Biochemist: How does a small helical protein grip a surface that is mostly loop, where exposed backbone and charged side chains mingle with methionines and prolines? That is the problem posed by this site on HspA, a 6-hydroxy-3-succinoylpyridine 3-monooxygenase from Alphaproteobacteria.

The target sequence: MRGAVYVDGFNLYHAIDDLRQQHLKWLDLWRLGELVARGHASSIEEVVFCSAYFPGNHGKKVRHTAYKDALENAGVRCLMGHTTKEPMECKTEINGCGNRWDQPREKETDINLALSLYNGAIDDIYDVAFLITADTDQAATLKMVRRRFADKQLIAVYPPGRQVSKHLRDLTDKQIRLKEQHIDECLFPPMVMAKGKRTIIRPHEYAPPEDWVHPDKRPK

The starting minibinder: MSERERRALLALFESMIEFAEKNGLPSSQLREIHEAIAETEDPNIAVDDVLKFLRTYAERNFRR

In silico complex, binder last:
């Protein structure tokens, strides 16, 4: 069976961030795709990463650009949308807090994810699709794929620390729950190379703990 | 990257590691990338990107 992996970048990022171990953000999504496909697919035809750039923070933008470039060097297709900050304020009868803040809003990530998953079915890229998210926003897309492509398998892949959604479970054939260990096993090396491309060096903010060993150098 | 360039990069890393460790400065990321360069068979290392990394590393960690 041919596999394809479709990644909700924001949902996955926040799940990994909640683990409070910054080095886990240097995640090779192609390698993760291979890990989740074991026992379900014999090949991975594509991995699609759907995310967005955060406005206004230069240091975070630099790190996220480095990560996007590392993913592309590894063969991942990155679809970057926009994050728009929407003003929010506390509105109460007593003018309660009066506080204002900007809340990031994803505009294009869900559309890019839906189109990639659905077009992958139309173009016959996969026999089994792995959707990495805990968010139910893709329910309509899953219903459409199931209705139009009954012979294709859909697998929900839940980021670490996230609960299995009944809604996604009802719309998929199988569910895979990721653990922190699975993320740790799928980290990029400190240098990510590709022919004719820049060499991407892991940002210092993603440096592992002193006693950490890259999975490729661990004893069997 | 040519083998001559690879050896030159490794020598540069070794000098910077020695300096850092002699002065109690951070060296672990230097050692990690040095090992990656030494062990890889991948010819696609872009030398200029590695040199830029070293410059940035020194500015961040060796400045007094």
């Amino acid at each position: 069976m041919r596999g394809a992996v479709y990644v909700d970048g924001f949902n996955l990022y926040h799940a990994i961030d909640d683990l409070r171990q910054q080095h886990l953000k240097w995640l090779d999504l192609w390698r993760l795709g291979e890990l989740v496909a074991r026992g379900h697919a014999s090949s991975i035809e594509e991995v699609v990463f759907c995310s967005a750039y955060f406005p206004g923070n230069h240091g975070k933008k630099v790190r996220h650009t480095a990560y996007k470039d590392a993913l592309e060097n590894a063969g991942v297709r990155c679809l970057m949308g926009h994050t728009t900050k929407e003003p929010m304020e506390c509105k109460t009868e007593i003018n309660g807090c009066g506080n204002r803040w900007d809340q990031p809003r994803e505009k294009e990530t869900d559309i890019n994810l839906a189109l990639s998953l659905y077009n992958g079915a139309i173009d016959d890229i996969y026999d089994v699709a792995f959707l990495i998210t805990a968010d139910t926003d893709q329910a309509a897309t899953l219903k459409m794929v199931r209705r139009r492509f009954a012979d294709k398998q859909l697998i929900a892949v839940y980021p670490p620390g996230r609960q299995v959604s009944k809604h996604l479970r009802d719309l998929t054939d199988k569910q895979i729950r990721l653990k922190e260990q699975h993320i740790d096993e799928c980290l990029f090396p400190p240098m990510v190379m590709a022919k004719g491309k820049r060499t991407i060096i892991r940002p210092h903010e993603y440096a592992p703990p002193e006693d950490w060993v890259h999975p490729d150098k661990r004893p069997k | 990257m040519s083998e001559r360039e690879r050896r030159a990069l490794l020598a540069l890393f070794e000098s910077m590691i020695e300096f850092a460790e002699k002065n109690g400065l951070p060296s672990s990321q230097l050692r990690e990338i040095h090992e990656a360069i030494a062990e890889t068979e991948d010819p696609n290392i872009a030398v200029d990107d590695v040199l830029k990394f070293l410059r940035t590393y020194a500015e961040r960690n060796f400045r007094r």

Structural biologist: Every structure and outcome here is computed, with no assay behind it. The binder has 64 residues, so any higher residue number belongs to the target.

Biochemist: Tell me whether E32Q with I37L affects binding.

Structural biologist: It doesn't appear to in the prediction, so the starting design remains the current lead. On helix 2, Q32 trades a salt bridge with the target's R202 for hydrogen bonds to R202 and the W212 backbone. L37 rests against M191, as isoleucine does. Gains and losses may cancel.

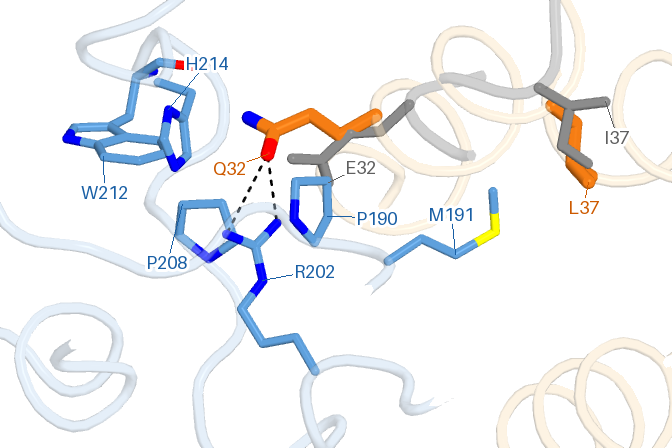
E32Q and I37L, with old side chains in gray, new ones in orange, and target residues including M191, R202 and W212 in blue. The close-ups each come from a single predicted structure, whose polar contacts are dashed; the description keeps to bonds found in a majority of the models.

Biochemist: How would you characterise the impact of A46T on the bound state?

Structural biologist: It is predicted to be stabilised, and this becomes the current lead. In the binder's loop, A46 has a backbone hydrogen bond to T199, whereas T46 has no lasting contact. However, the P43 backbone now bonds to T199, S28 to the E210 backbone, and Q29 to the R202 side chain, so the benefit is probably indirect.

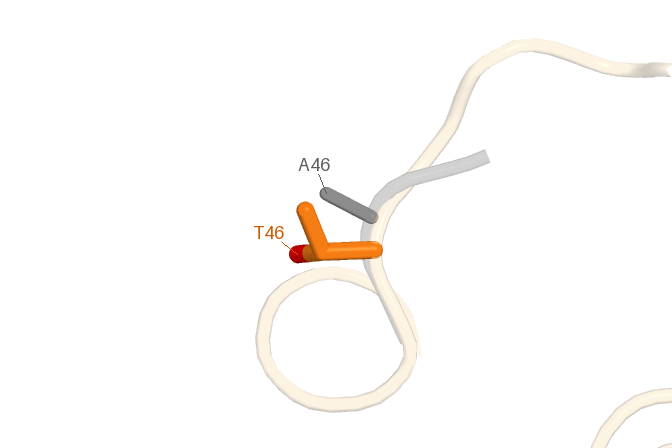
A46T, with the old binder laid onto the new pose and no target residue near enough to draw.

Biochemist: With S28A, Q29N and I37L, is binding tightened or loosened?

Structural biologist: Tightened, by the look of the model, and all three carry forward. A28 gives up serine's side-chain hydrogen bonding but keeps its backbone bond to E210. The shorter N29 engages both the backbone and side chain of R202 and lies against A207 and P208, while L37 only grazes M191. Asparagine may fit this stretch of loop more neatly, though no substitution is tested alone.

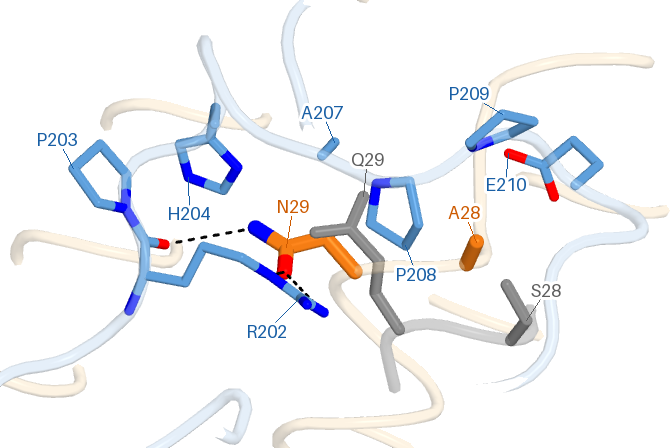
Q29N and S28A near target residues R202, A207, P208 and E210.

Biochemist: Is binding worse or better with F62I?

Structural biologist: Neither; predicted binding is unchanged, and F62 stays. Neither side chain makes sustained contact with the target from this spot near the binder's C terminus.

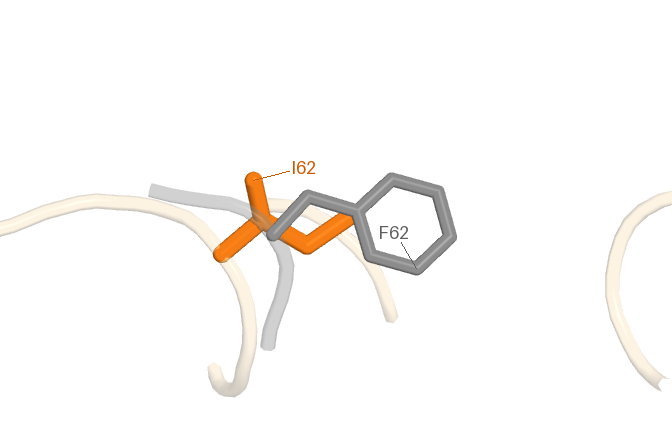
F62I, with no target residue close enough to show.

Biochemist: Does the P26L, T40W, N44Q variant outperform the current lead?

Structural biologist: No, it is predicted to underperform badly and is dropped. In the lead's loops, P26 brushes E210, T40 touches M193, and N44 hydrogen-bonds to the backbones of K197 and T199. The variant has no reliable placement, so crowding or altered loop geometry is only a guess.

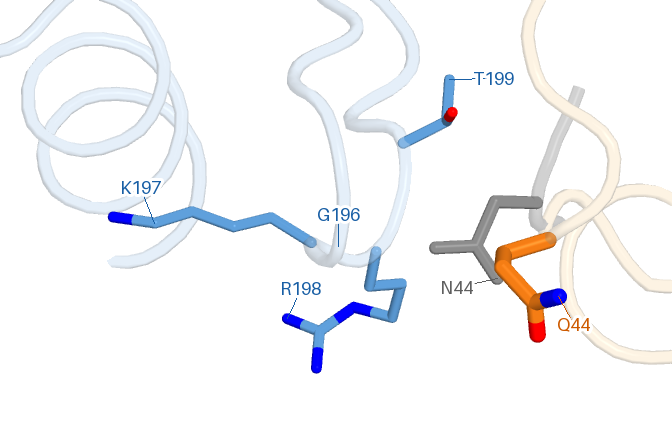
N44Q laid onto the earlier design's pose, beside target residues K197, R198 and T199.

Biochemist: Do S27H, E32W and A36I affect binding?

Structural biologist: They seem to: predicted binding weakens sharply, and the lead stands. There, S27 hydrogen-bonds to E210, E32 pairs with R202, and A36 sits against M191. All three replacements are larger and may not fit, but the model finds no convincing complex to inspect.

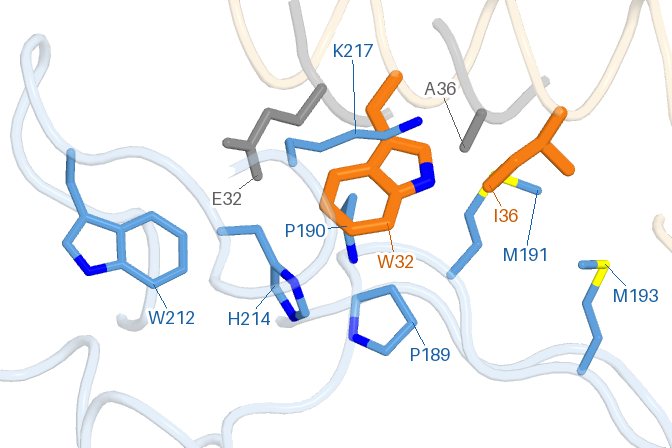
E32W and A36I near target residues P190, M191, M193 and W212.

Biochemist: What do A28F and I33W do to the bound state?

Structural biologist: It is strongly destabilised in the prediction, so neither is kept. F28 adds contacts with P208 and W212, and W33 keeps isoleucine's partners, P190, M191 and I201. Yet the binder shifts, losing the bonds from S27 to E210 and from N29 to the R202 backbone. The big rings plausibly push these polar groups out of register.

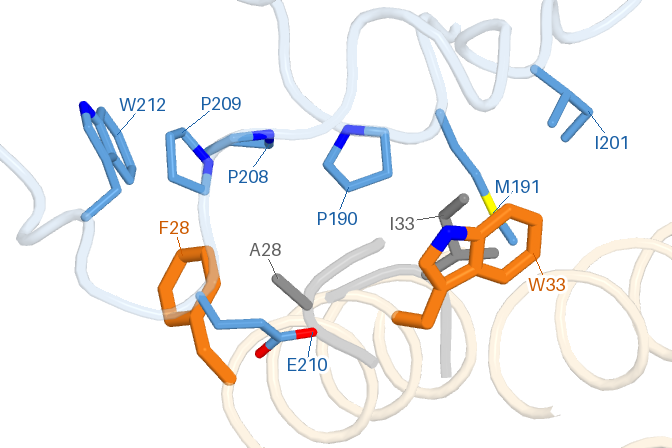
I33W and A28F among target residues P190, M191, I201, P208 and W212.

Biochemist: With N29L, D49V and R60D, is binding tightened or loosened?

Structural biologist: Greatly loosened, going by the model, and the lead is retained. Leucine cannot make asparagine's side-chain bonds to R202, and aspartate reverses the charge that pairs R60, on helix 3, with E205. D49 only skims R198 and I201 to begin with. The variant lands elsewhere, with L29 on M144, V49 on L115 and D60 paired with R148, perhaps because its original anchors are gone.

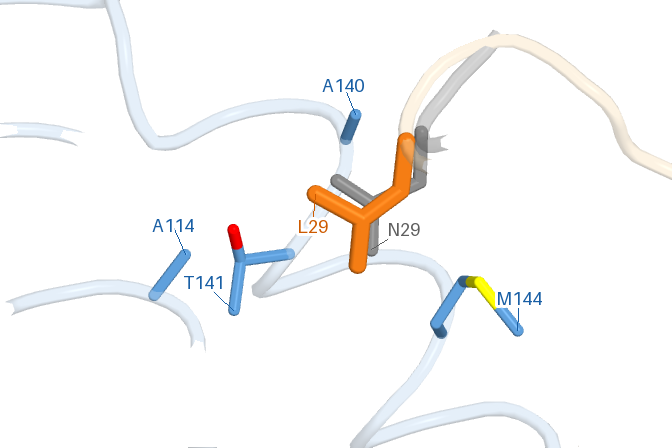
N29L near target residues A140, T141 and M144, with the old binder laid onto the new pose.

Biochemist: Is binding worse or better with N29Q, E32M and E41D?

Structural biologist: Far worse, as computed, with no dependable pose, so they are discarded. Methionine cannot form the E32 salt bridge to R202, and glutamine lengthens the amide that meets the same arginine. E41 has no regular contact to lose. Disruption around R202 is plausible, but earlier designs dock with Q29, so I wouldn't blame it alone.

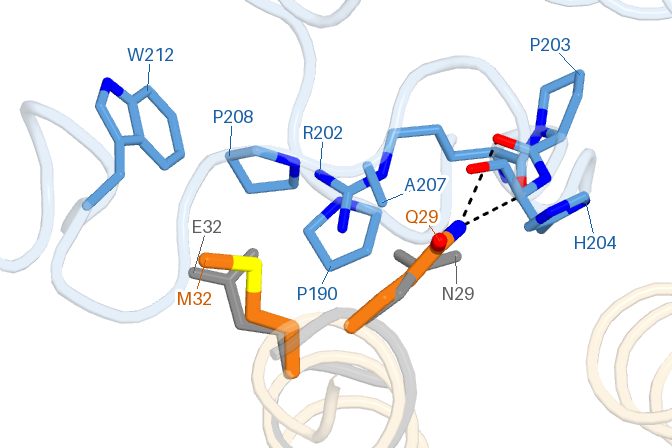
N29Q and E32M near target residues P190, R202, A207 and W212.

Biochemist: Does N29Y with Y57Q outperform the current lead?

Structural biologist: No, its predicted binding falls far short, and the lead holds. Y29 keeps the bond to the R202 backbone but loses the one to its side chain. Q57 still touches H204, yet the backbone bonds from binder positions 53 and 57 to that histidine disappear. Either substitution could be responsible.

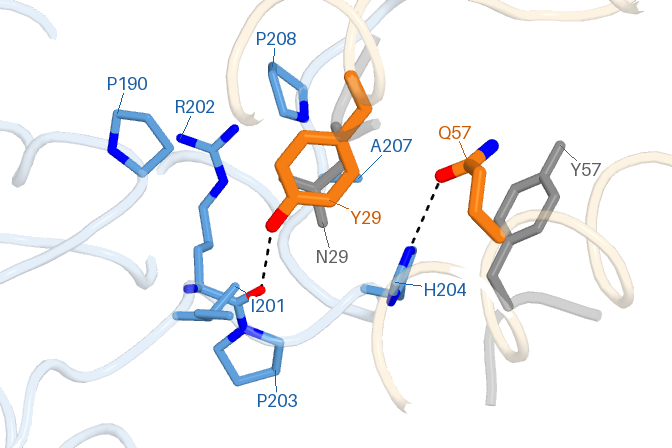
N29Y and Y57Q beside target residues R202, H204 and A207.

Biochemist: Tell me whether T46S affects binding.

Structural biologist: It isn't predicted to, and T46 stays. Neither residue holds on to the target, so threonine's extra methyl group seems to matter little.

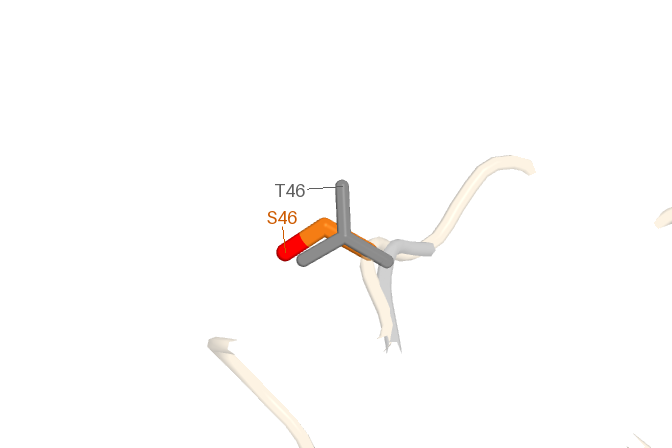
T46S, with no target residue within drawing distance.

Biochemist: How would you characterise the bound state with E32Q and I45V?

Structural biologist: Stabilised, according to the prediction, and both join the current lead. Q32 stays on P190 and again exchanges the salt bridge for hydrogen bonds to R202 and the W212 backbone. The smaller V45 keeps I201 but releases T199, which gains a bond from the N44 backbone. Trimming the side chain may let the loop settle. Still, E32Q also appears in the neutral first round, with a different partner and background, so the credit can't be divided.

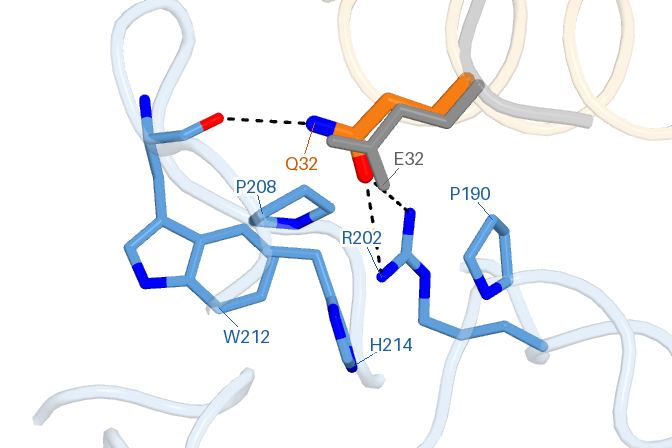
E32Q near target residues P190, R202 and W212.

Biochemist: With Y57K, is binding tightened or loosened?

Structural biologist: Severely loosened in the model, so Y57 stays. Tyrosine lies against H204 and bonds to it through the backbone, while the lysine variant has no trustworthy placement. This single substitution suggests that a flexible, charged chain cannot replace the ring's packing.

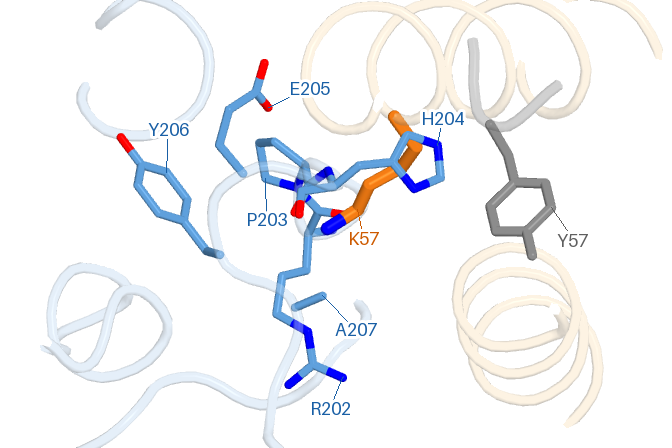
Y57K laid onto the earlier design's pose, near target residues P203, H204 and E205.

Biochemist: Is binding worse or better with S27K, R31K and Y57H?

Structural biologist: Worse, by prediction, and none is adopted. K27 keeps the backbone bond to E210 but lacks serine's hydroxyl bond. K31 loses arginine's salt bridge and hydrogen bond to E210, and H57 lets go of H204. This round alone cannot say which loss matters.

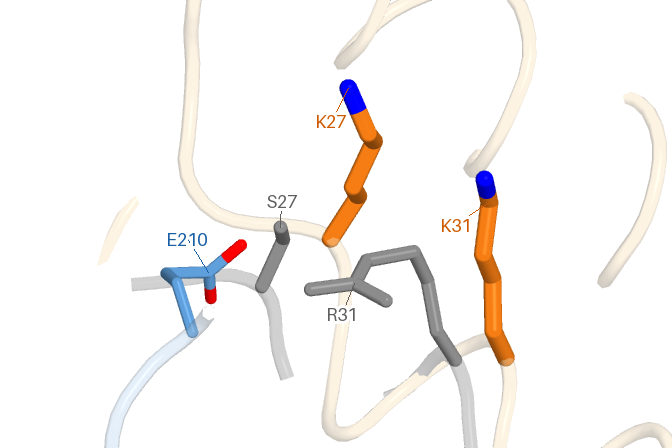
S27K and R31K beside target residue E210.

Biochemist: Does S27R with R31L outperform the current lead?

Structural biologist: No, they are predicted to perform alike, so the lead is unchanged. R27 retains only the backbone bond to E210, and L31 loses touch with it. Those side-chain contacts therefore look dispensable, which points to Y57H in the previous round, without proving it.

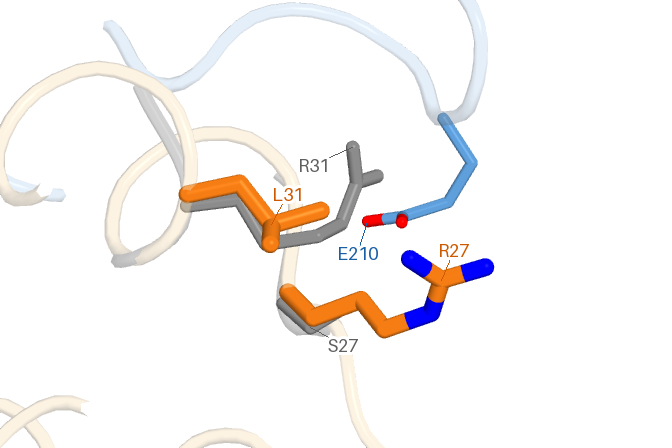
S27R and R31L beside target residue E210.

Biochemist: Tell me whether N29E, A36V and R60E affect binding.

Structural biologist: They seem to: modelled binding weakens greatly, and they are set aside. E29 gains a salt bridge to R202 and a hydrogen bond to H204, but loses asparagine's bond to the R202 backbone. V36 reaches M193 as well as M191, while E60 loses the salt bridge to E205 and may repel it. The new contacts apparently fail to compensate.

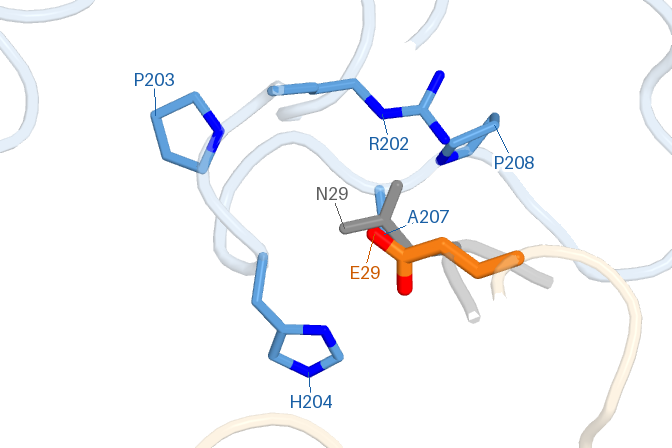
N29E near target residues R202, H204 and A207.

Biochemist: Which design comes out best overall?

Structural biologist: The one carrying S28A, Q29N, E32Q, I37L, I45V and A46T. It is predicted to bind far better than the start, with a confidently modelled interface.

Its sequence: MSERERRALLALFESMIEFAEKNGLPSANLRQIHEALAETEDPNVTVDDVLKFLRTYAERNFRR

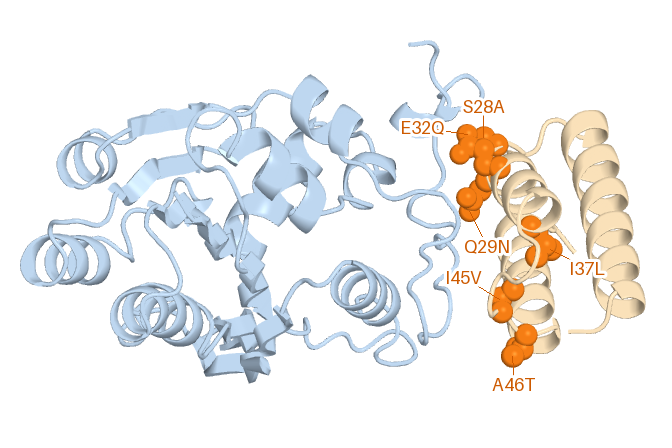
The final complex, with the target in pale blue, the binder in pale orange, and side chains that differ from the start as orange spheres.

Biochemist: So what does this target want from a binder?

Structural biologist: The predictions favor hydrogen bonds to its exposed loop backbone. Amides serve well: N29 and Q32 flank R202, with Q32 also reaching W212, and N44 meets K197 and T199. They also favor modest nonpolar side chains, with A28 by P208, I33 on P190 and I201, A36 on M191, and V45 on I201. On helix 3, the preferred arrangement is tyrosine at 57 against H204 and a positive R60 opposite E205. Positions 27, 31 and 62 tolerate some change.

The predictions disfavor lysine at 57, along with combinations that add bulk at 28, 32, 33 or 36, replace N29, or put an acid at 60. Most of these preferences are inferred from grouped substitutions, and the importance of Y57 has the most direct support.